# An antibody Fv against ribosome-binding factor A

A phenylalanine stands out in this site on ribosome-binding factor A: it is the only aromatic side chain among aliphatic, polar and charged neighbours. What does such a surface ask of an antibody?

Our target: MGRNYRQGRLGEEIKKCISGYLLNGIKDPRLSARIITISAVEVSSDGSYATVYFTPLTLSDEDSREVAKEVLTAFNSAKGLFRTKISHDIKLRHAPELNFKLDSSMEYGRHIDEIIDGFNKPEGNKND

Our starting Fv: VH: QVQLQESGPGLVKPSQTLSLTCSFSGFPLNNDIIGVGWIRQPSGKGLEWLAYIFGSDIIAYNPSLKSRLTISKDTSKNQVSLKITSVTAADTAVYFCARLLGRNLIYWGQGTLVTVSS VL: DIQMTQSTSSLSASVGDRVTITCRASQRIDGGLAWYQQKPGKAVKLLIYYANRLQSGVPSRFSGSGSGTDYTLTISSLQQEDFATYFCQQSYNSPYTFGQGTKLEIK

Computed backbone of the complex, before any changes:
């Protein structure tokens, strides 16, 4: 109960930290100029590793495989920046090593698309 | 459909606090990727970014104004508020709110004029 | 702060013309740039994000290009509804600054 609750809270704190840095702070345009959601962060039992699940928004005219590869490459090249940000924001002596993984859940991806499409399309095509 | 509308006092005296409200519809402000931003435009001048707030409570302020700015949200009312303390004539502008997707301002309100004058 | 410069404040053109509007950053912004359209009495509209990506619902005659510090917005065949003021904005580093605008007017 206690250790699992603490690791679960650390995972949520890391998720918030990474999400905030993606929205404001990160400069790499492969990450900053694209909508990327962090769906989960799973921290190992000893706190030395964290798996970060992400979902990039892909537009209808984009190849989703190419987008995922580009974003994953950018995450991997920015691991040090993310670990530094986590260390400072959460005040950890040693931030966990980060493993970035694409969240390929079709349900989560469609949920994000529905939020974007349903709220970004004004009334222009309404048929009355 | 997405709509945003700014409301404010119109006229504010120097040294007072300017309070602005953005009332919006057509999107929720309770997820991580959707946000609301404030931008202003002094008469005949360029646009200036003021602040962003996201559904995750992530906030970003223009550093040059940060000590005078407070942004907040009330998701039950679909509103975002901006306060600017200690106003001067330099704060006279049209104030816009806009819906964010990432760092891009995809839907803007019509703007509201605020004049700071004795 | 990154200063965004639109060297032309006003540009005259005719319907059907190819128009190019430029925006220069005081330091590299690596494609973190958007273009906005502002018309009197209308809400500001996003046209281009990440330098060259067309926003949904924007006509294909609009395109963006550039890298590093130098960016352009191109309208390939100007239409009556395109007469407006155009602003660039960088999203690379806070504060997220705008150019001063380029007003596109009927010749």
């Amino acid at each position: 109960m206690g250790r699992n609750y603490r690791q679960g809270r650390l995972g949520e704190e890391i998720k918030k930290c990474i999400s905030g840095y993606l929205l404001n702070g990160i400069k790499d345009p492969r990450l900053s100029a694209r909508i990327i959601t962090i769906s989960a962060v799973e921290v190992s039992s000893d706190g030395s590793y964290a798996t970060v699940y992400f979902t990039p928004l892909t537009l209808s005219d984009e190849d989703s495989r190419e987008v995922a590869k580009e974003v994953l490459t950018a995450f991997n090249s920015a691991k040090g920046l993310f670990r530094t940000k986590i260390s400072h924001d959460i005040k950890l002596r040693h931030a966990p090593e980060l493993n970035f993984k694409l969240d390929s859940s079709m349900e989560y991806g469609r949920h994000i698309d529905e939020i974007i499409d349903g709220f970004n399309k004004p009334e222009g095509n309404k048929n009355d | 459909q997405v709509q945003l509308q700014e409301s404010g006092p119109g006229l504010v005296k120097p040294s007072q606090t300017l309070s602005l409200t953005c009332s919006f519809s057509g999107f929720p402000l309770n997820n991580d990727i959707i946000g609301v931003g404030w931008i202003r435009q002094p008469s005949g001048k360029g646009l200036e970014w003021l602040a962003y707030i996201f559904g995750s409570d992530i906030i970003a302020y223009n550093p040059s104004l940060k000590s005078r700015l407070t942004i907040s949200k009330d998701t039950s009312k679909n509103q975002v508020s901006l306060k600017i303390t200690s106003v001067t004539a330099a704060d006279t502008a049209v104030y816009f709110c806009a819906r964010l997707l990432g760092r891009n301002l995809i839907y803007w309100g019509q703007g509201t004029l605020v004049t700071v004058s004795s | 702060d990154i200063q965004m410069t639109q060297s032309t404040s006003s540009l005259s053109a005719s319907v059907g013309d190819r128009v190019t509007i430029t925006c220069r950053a005081s330091q590299r912004i690596d494609g973190g740039l958007a273009w906005y359209q502002q018309k009197p009495g209308k809400a500001v509209k996003l046209l281009i994000y990440y330098a060259n990506r067309l926003q949904s619902g924007v006509p294909s005659r609009f395109s963006g290009s550039g890298s590093g510090t130098d960016y352009t917005l191109t309208i390939s065949s100007l239409q009556q509804e395109d007469f407006a003021t155009y602003f660039c904005q960088q999203s690379y580093n806070s504060p997220y600054t705008f150019g001063q605008g380029t007003k596109l007017e009927i010749k």

Every structure and outcome here is computed, and none is measured. The prefixes H: and L: mark the binder's heavy and light chains, and unprefixed residues belong to the target. Numbering runs sequentially along each chain. We begin with a design that cannot be placed reliably on the target.

## Candidate 1

Glutamate in place of L:Tyr92 is predicted to be deleterious. CDR-L3 trades an aromatic ring for a negative charge, but neither version has a dependable pose, so contacts cannot tell us why.

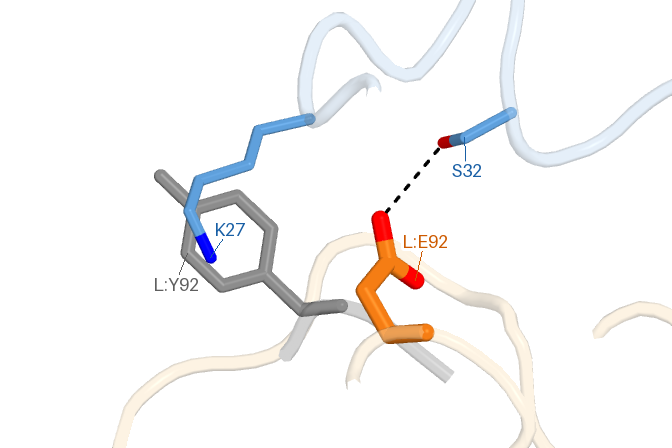
Glutamate (orange) in place of L:Tyr92 (gray), with target Lys27 and Ser32 in blue. In every panel, a dashed line is a polar contact in that particular model; the text goes by what most predictions agree on, which may be fewer bonds.

## Candidate 2

Phenylalanine in place of H:Ile33, glutamine in place of H:Ile58 and tryptophan in place of L:Asn93 are together predicted to be deleterious. CDR-H1, CDR-H2 and CDR-L3 change at once and the pose stays uncertain, so we cannot assign blame.

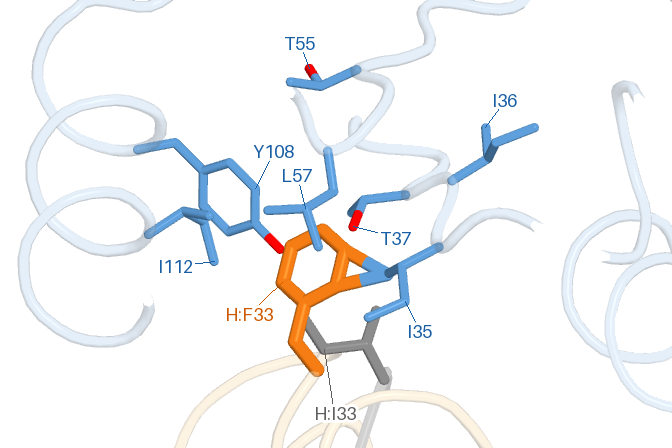
Phenylalanine in place of H:Ile33, with target Ile35, Ile36 and Thr37.

## Candidate 3

Tyrosine in place of H:Arg103 is predicted to be deleterious. CDR-H3 loses a positive charge, again with no trustworthy contacts to interpret. We keep the starting design.

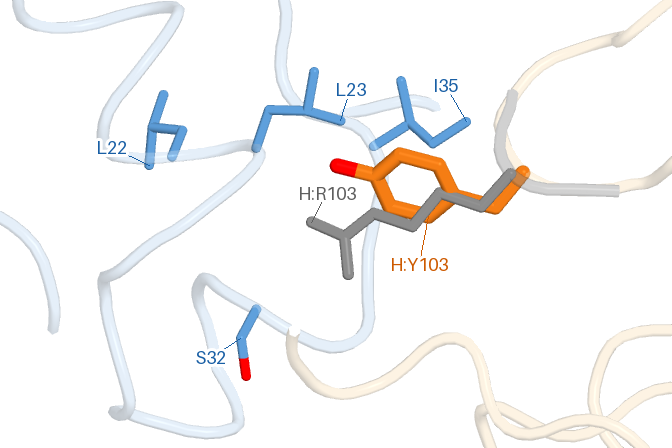
Tyrosine in place of H:Arg103 near target Leu23 and Ser32, with the old binder laid onto the new pose.

## Candidate 4

Valine in place of H:Ile33 is predicted to be strongly beneficial. The Fv now takes a well-defined position, with this CDR-H1 valine resting against target Ile35. Valine keeps isoleucine's branched, hydrophobic character but is a carbon shorter, which suggests that room here is limited. This becomes the best design so far, and we build on it.

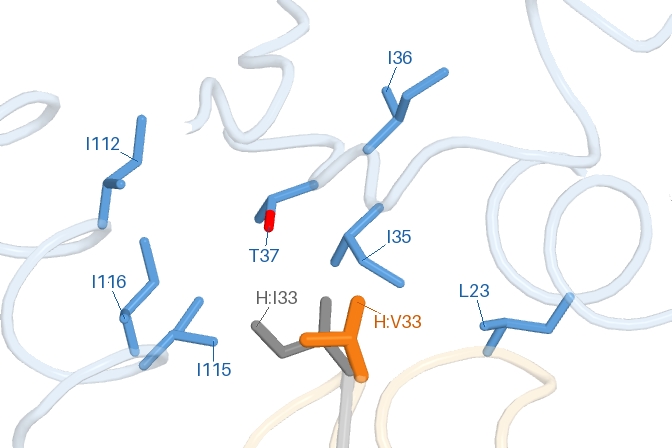
Valine in place of H:Ile33, with target Ile35, Thr37 and Ile112.

## Candidate 5

With methionine in place of H:Arg103, the predicted effect is strongly deleterious. In the best design so far, the arginine lies against Leu23 and Ser32 and hydrogen-bonds to the backbone of Leu22, Leu23 and Ile26, where a helix gives way to a loop. Methionine is long but cannot donate these bonds, which probably explains why the pose becomes uncertain.

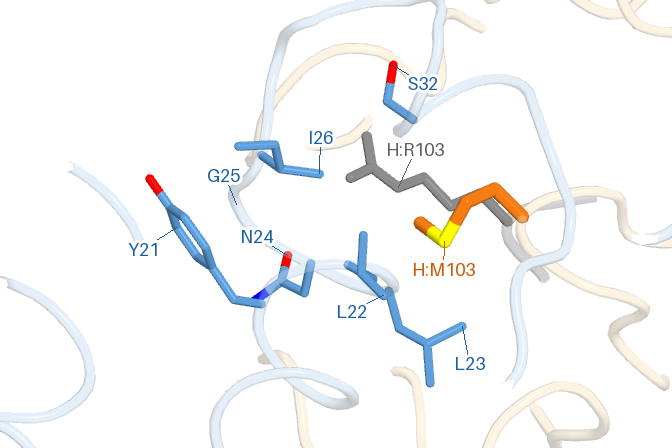
Methionine in place of H:Arg103, laid onto the earlier pose, with target Leu22, Leu23 and Ile26.

## Candidate 6

Now take arginine in place of H:Phe54, proline in place of L:Tyr49 and alanine in place of L:Tyr92. The set is predicted to be strongly deleterious. Beforehand, H:Phe54 covers Leu23, L:Tyr92 leans on Lys27, and framework L:Tyr49 grazes Leu59; afterwards, no reliable pose remains. Lost aromatic packing could be responsible, as could a proline distorting the framework.

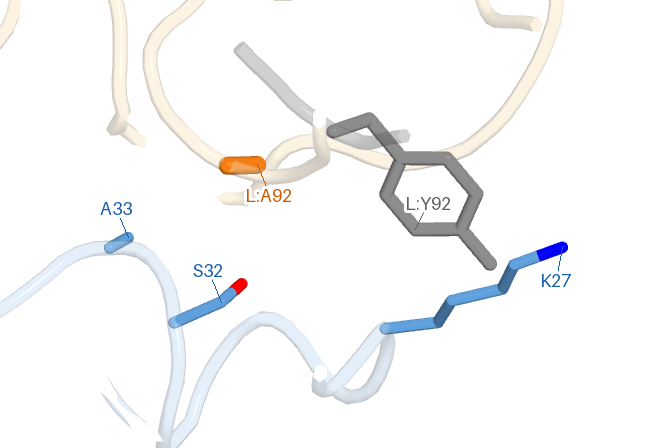
Alanine in place of L:Tyr92, with target Lys27, Ser32 and Ala33.

## Candidate 7

Tyrosine in place of H:Arg99, aspartate in place of H:Leu101 and methionine in place of L:Asp30 are jointly predicted to be strongly deleterious. The original residues meet Phe119, Ile35 and Pro29, respectively, while the variant cannot be placed with confidence. A charge beside hydrophobic Ile35 is a plausible cause, though that mutation is not tested alone.

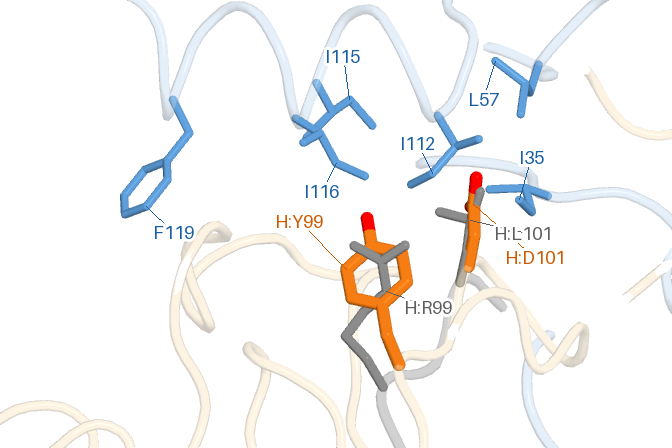
Aspartate in place of H:Leu101 and tyrosine in place of H:Arg99, with target Ile35, Ile116 and Phe119.

## Candidate 8

Here we have serine in place of H:Ala60, tryptophan in place of H:Tyr107 and glutamate in place of L:Asp30, a combination predicted to be deleterious. The serine keeps alanine's contact with Asn24 and adds a hydrogen bond. Either acid reaches Pro29, and neither aromatic steadily touches the target. Elsewhere, L:Asn93 stops packing against Lys27. The cause is unclear, but notice that a new hydrogen bond guarantees nothing.

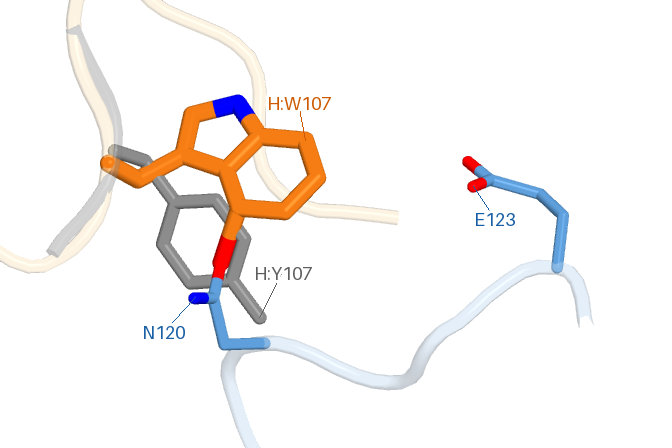
Tryptophan in place of H:Tyr107 near target Asn120 and Glu123, with the old binder laid onto the new pose.

## Candidate 9

Valine in place of H:Ile58 is predicted to be neutral. The shorter CDR-H2 side chain gives up Ser19 but still sits against Gly20 and Leu23, so the extra reach along this helix seems dispensable. We retain isoleucine.

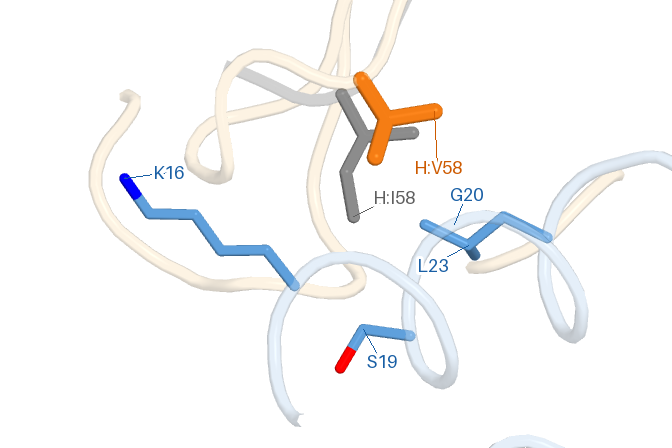
Valine in place of H:Ile58, with target Ser19, Gly20 and Leu23.

## Candidate 10

Combine tryptophan in place of H:Tyr107, isoleucine in place of L:Arg53 and arginine in place of L:Ser94, and the result is predicted to be strongly deleterious. Previously, H:Tyr107 has no lasting contact, L:Ser94 brushes Asn24, and L:Arg53 touches Leu59 near the like charge of Arg34. Whatever repulsion is relieved, the pose is no longer dependable, and we cannot single out a mutation.

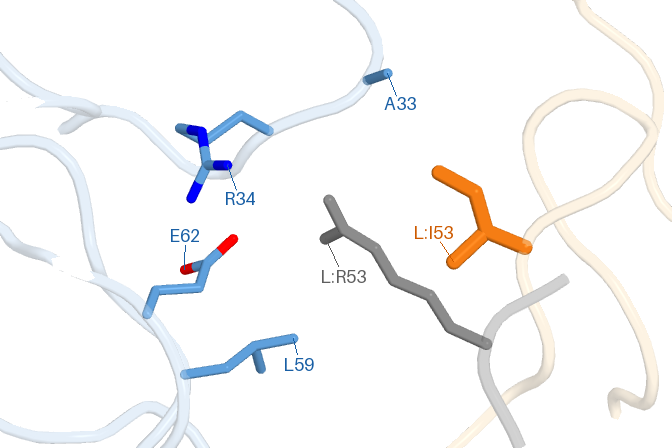
Isoleucine in place of L:Arg53, with target Arg34, Leu59 and Glu62.

## Candidate 11

Threonine in place of H:Arg103 is predicted to be strongly deleterious. No convincing pose survives. Threonine can donate a hydrogen bond, but is probably too short to reach the backbone around Leu23. Taken with methionine, this suggests that the position needs both length and hydrogen-bond donors.

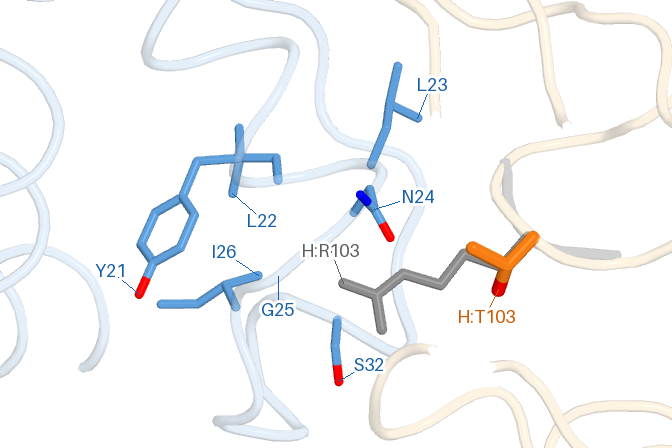
Threonine in place of H:Arg103, laid onto the earlier pose, with target Leu22, Leu23 and Ile26.

## Candidate 12

Leucine in place of L:Ser94 is predicted to be beneficial. Where serine only skims Asn24, this CDR-L3 leucine packs against it and hydrogen-bonds to it through its own backbone. Elsewhere, H:Asp32 gains a hydrogen bond to Ser19 and packing with Ser19 and Thr37, while packing lapses between H:Ala60 and Asn24, L:Arg53 and Leu59, and L:Asn93 and Lys27. The larger side chain may seat the Fv better overall. We carry it forward alongside H:Val33.

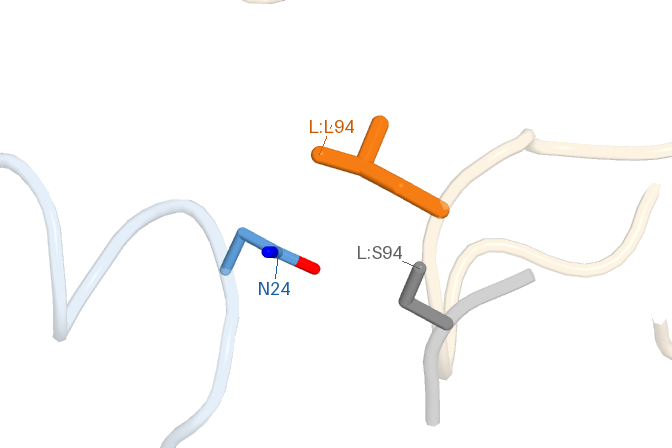
Leucine in place of L:Ser94, with target Asn24.

## Candidate 13

For glycine in place of H:Ser56, the predicted effect is strongly deleterious. Both residues make only glancing contact with Lys16, so local contacts do not explain it. Glycine may loosen CDR-H2; elsewhere, H:Ile106 loses touch with Phe119. The serine stays.

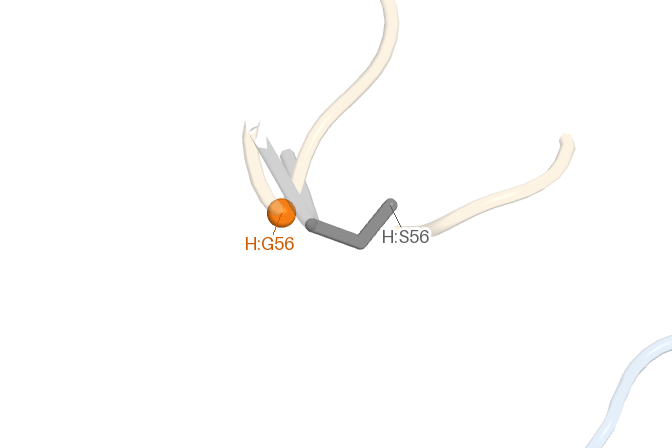
Glycine in place of H:Ser56, with no target residue close enough to be drawn.

## Candidate 14

Isoleucine in place of H:Asn104, aspartate in place of H:Ile106 and aspartate in place of L:Asn93 are together predicted to be beneficial. L:Asp93 forms a salt bridge with Lys27, where asparagine offers a hydrogen bond. H:Ile104 goes from no steady contact to grazing Ile35, and H:Asp106 gives up isoleucine's contact with Phe119.

The pose also shifts. H:Pro28 and H:Ile34 now meet Phe119, H:Arg103 regains its bond to the Ile26 backbone, and L:Tyr96 loses its bond to the Leu23 backbone. The charge pair may help, but the credit belongs to the set, and we keep all three.

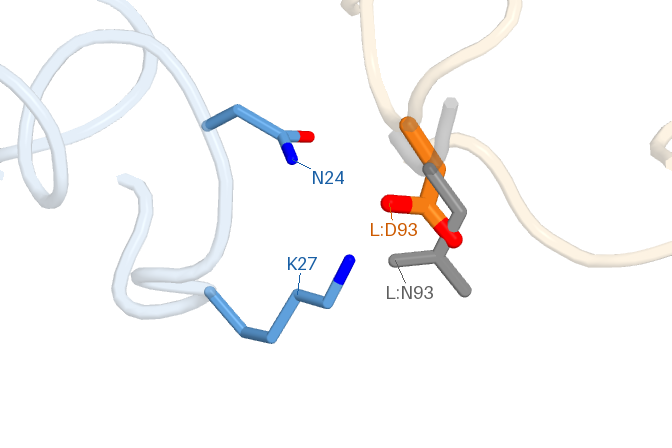
Aspartate in place of L:Asn93, with target Asn24 and Lys27.

## What this target wants

Candidate 14 is the best overall, with a confidently modelled interface and a large predicted gain over the start. It carries H:Val33, H:Ile104, H:Asp106, L:Asp93 and L:Leu94.

Its sequence: VH: QVQLQESGPGLVKPSQTLSLTCSFSGFPLNNDVIGVGWIRQPSGKGLEWLAYIFGSDIIAYNPSLKSRLTISKDTSKNQVSLKITSVTAADTAVYFCARLLGRILDYWGQGTLVTVSS VL: DIQMTQSTSSLSASVGDRVTITCRASQRIDGGLAWYQQKPGKAVKLLIYYANRLQSGVPSRFSGSGSGTDYTLTISSLQQEDFATYFCQQSYDLPYTFGQGTKLEIK

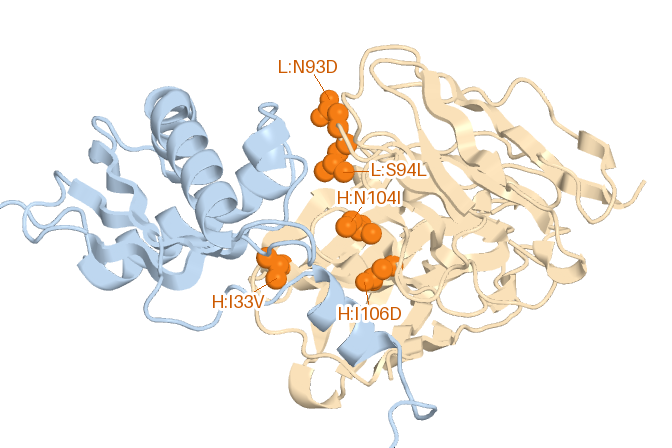
The whole final complex, target pale blue and binder pale orange, with side chains that differ from the start as orange spheres.

The predictions most clearly favor a compact hydrophobic residue, H:Val33, against Ile35 and Thr37, and a long hydrogen-bond donor, H:Arg103, at the backbone of Leu22, Leu23 and Ile26. They also prefer L:Leu94 to serine beside Asn24.

Other preferences rest mainly on modelled contacts and grouped mutations. Hydrophobic side chains cover hydrophobic ones: H:Phe54 and H:Ile58 on Leu23, H:Leu101 among Ile35, Ile112 and Ile116, and H:Pro28 and H:Ile34 on Phe119. Around them, H:Asp32 hydrogen-bonds to Ser19 and Thr37, L:Arg53 pairs with Asp61, and L:Tyr92 and L:Asp93 offer Lys27 a ring and an opposite charge.

Finally, the predictions argue against replacing H:Arg103, against glycine in place of H:Ser56 and, more tentatively, against putting charges on the hydrophobic positions facing Leu23 and Ile35.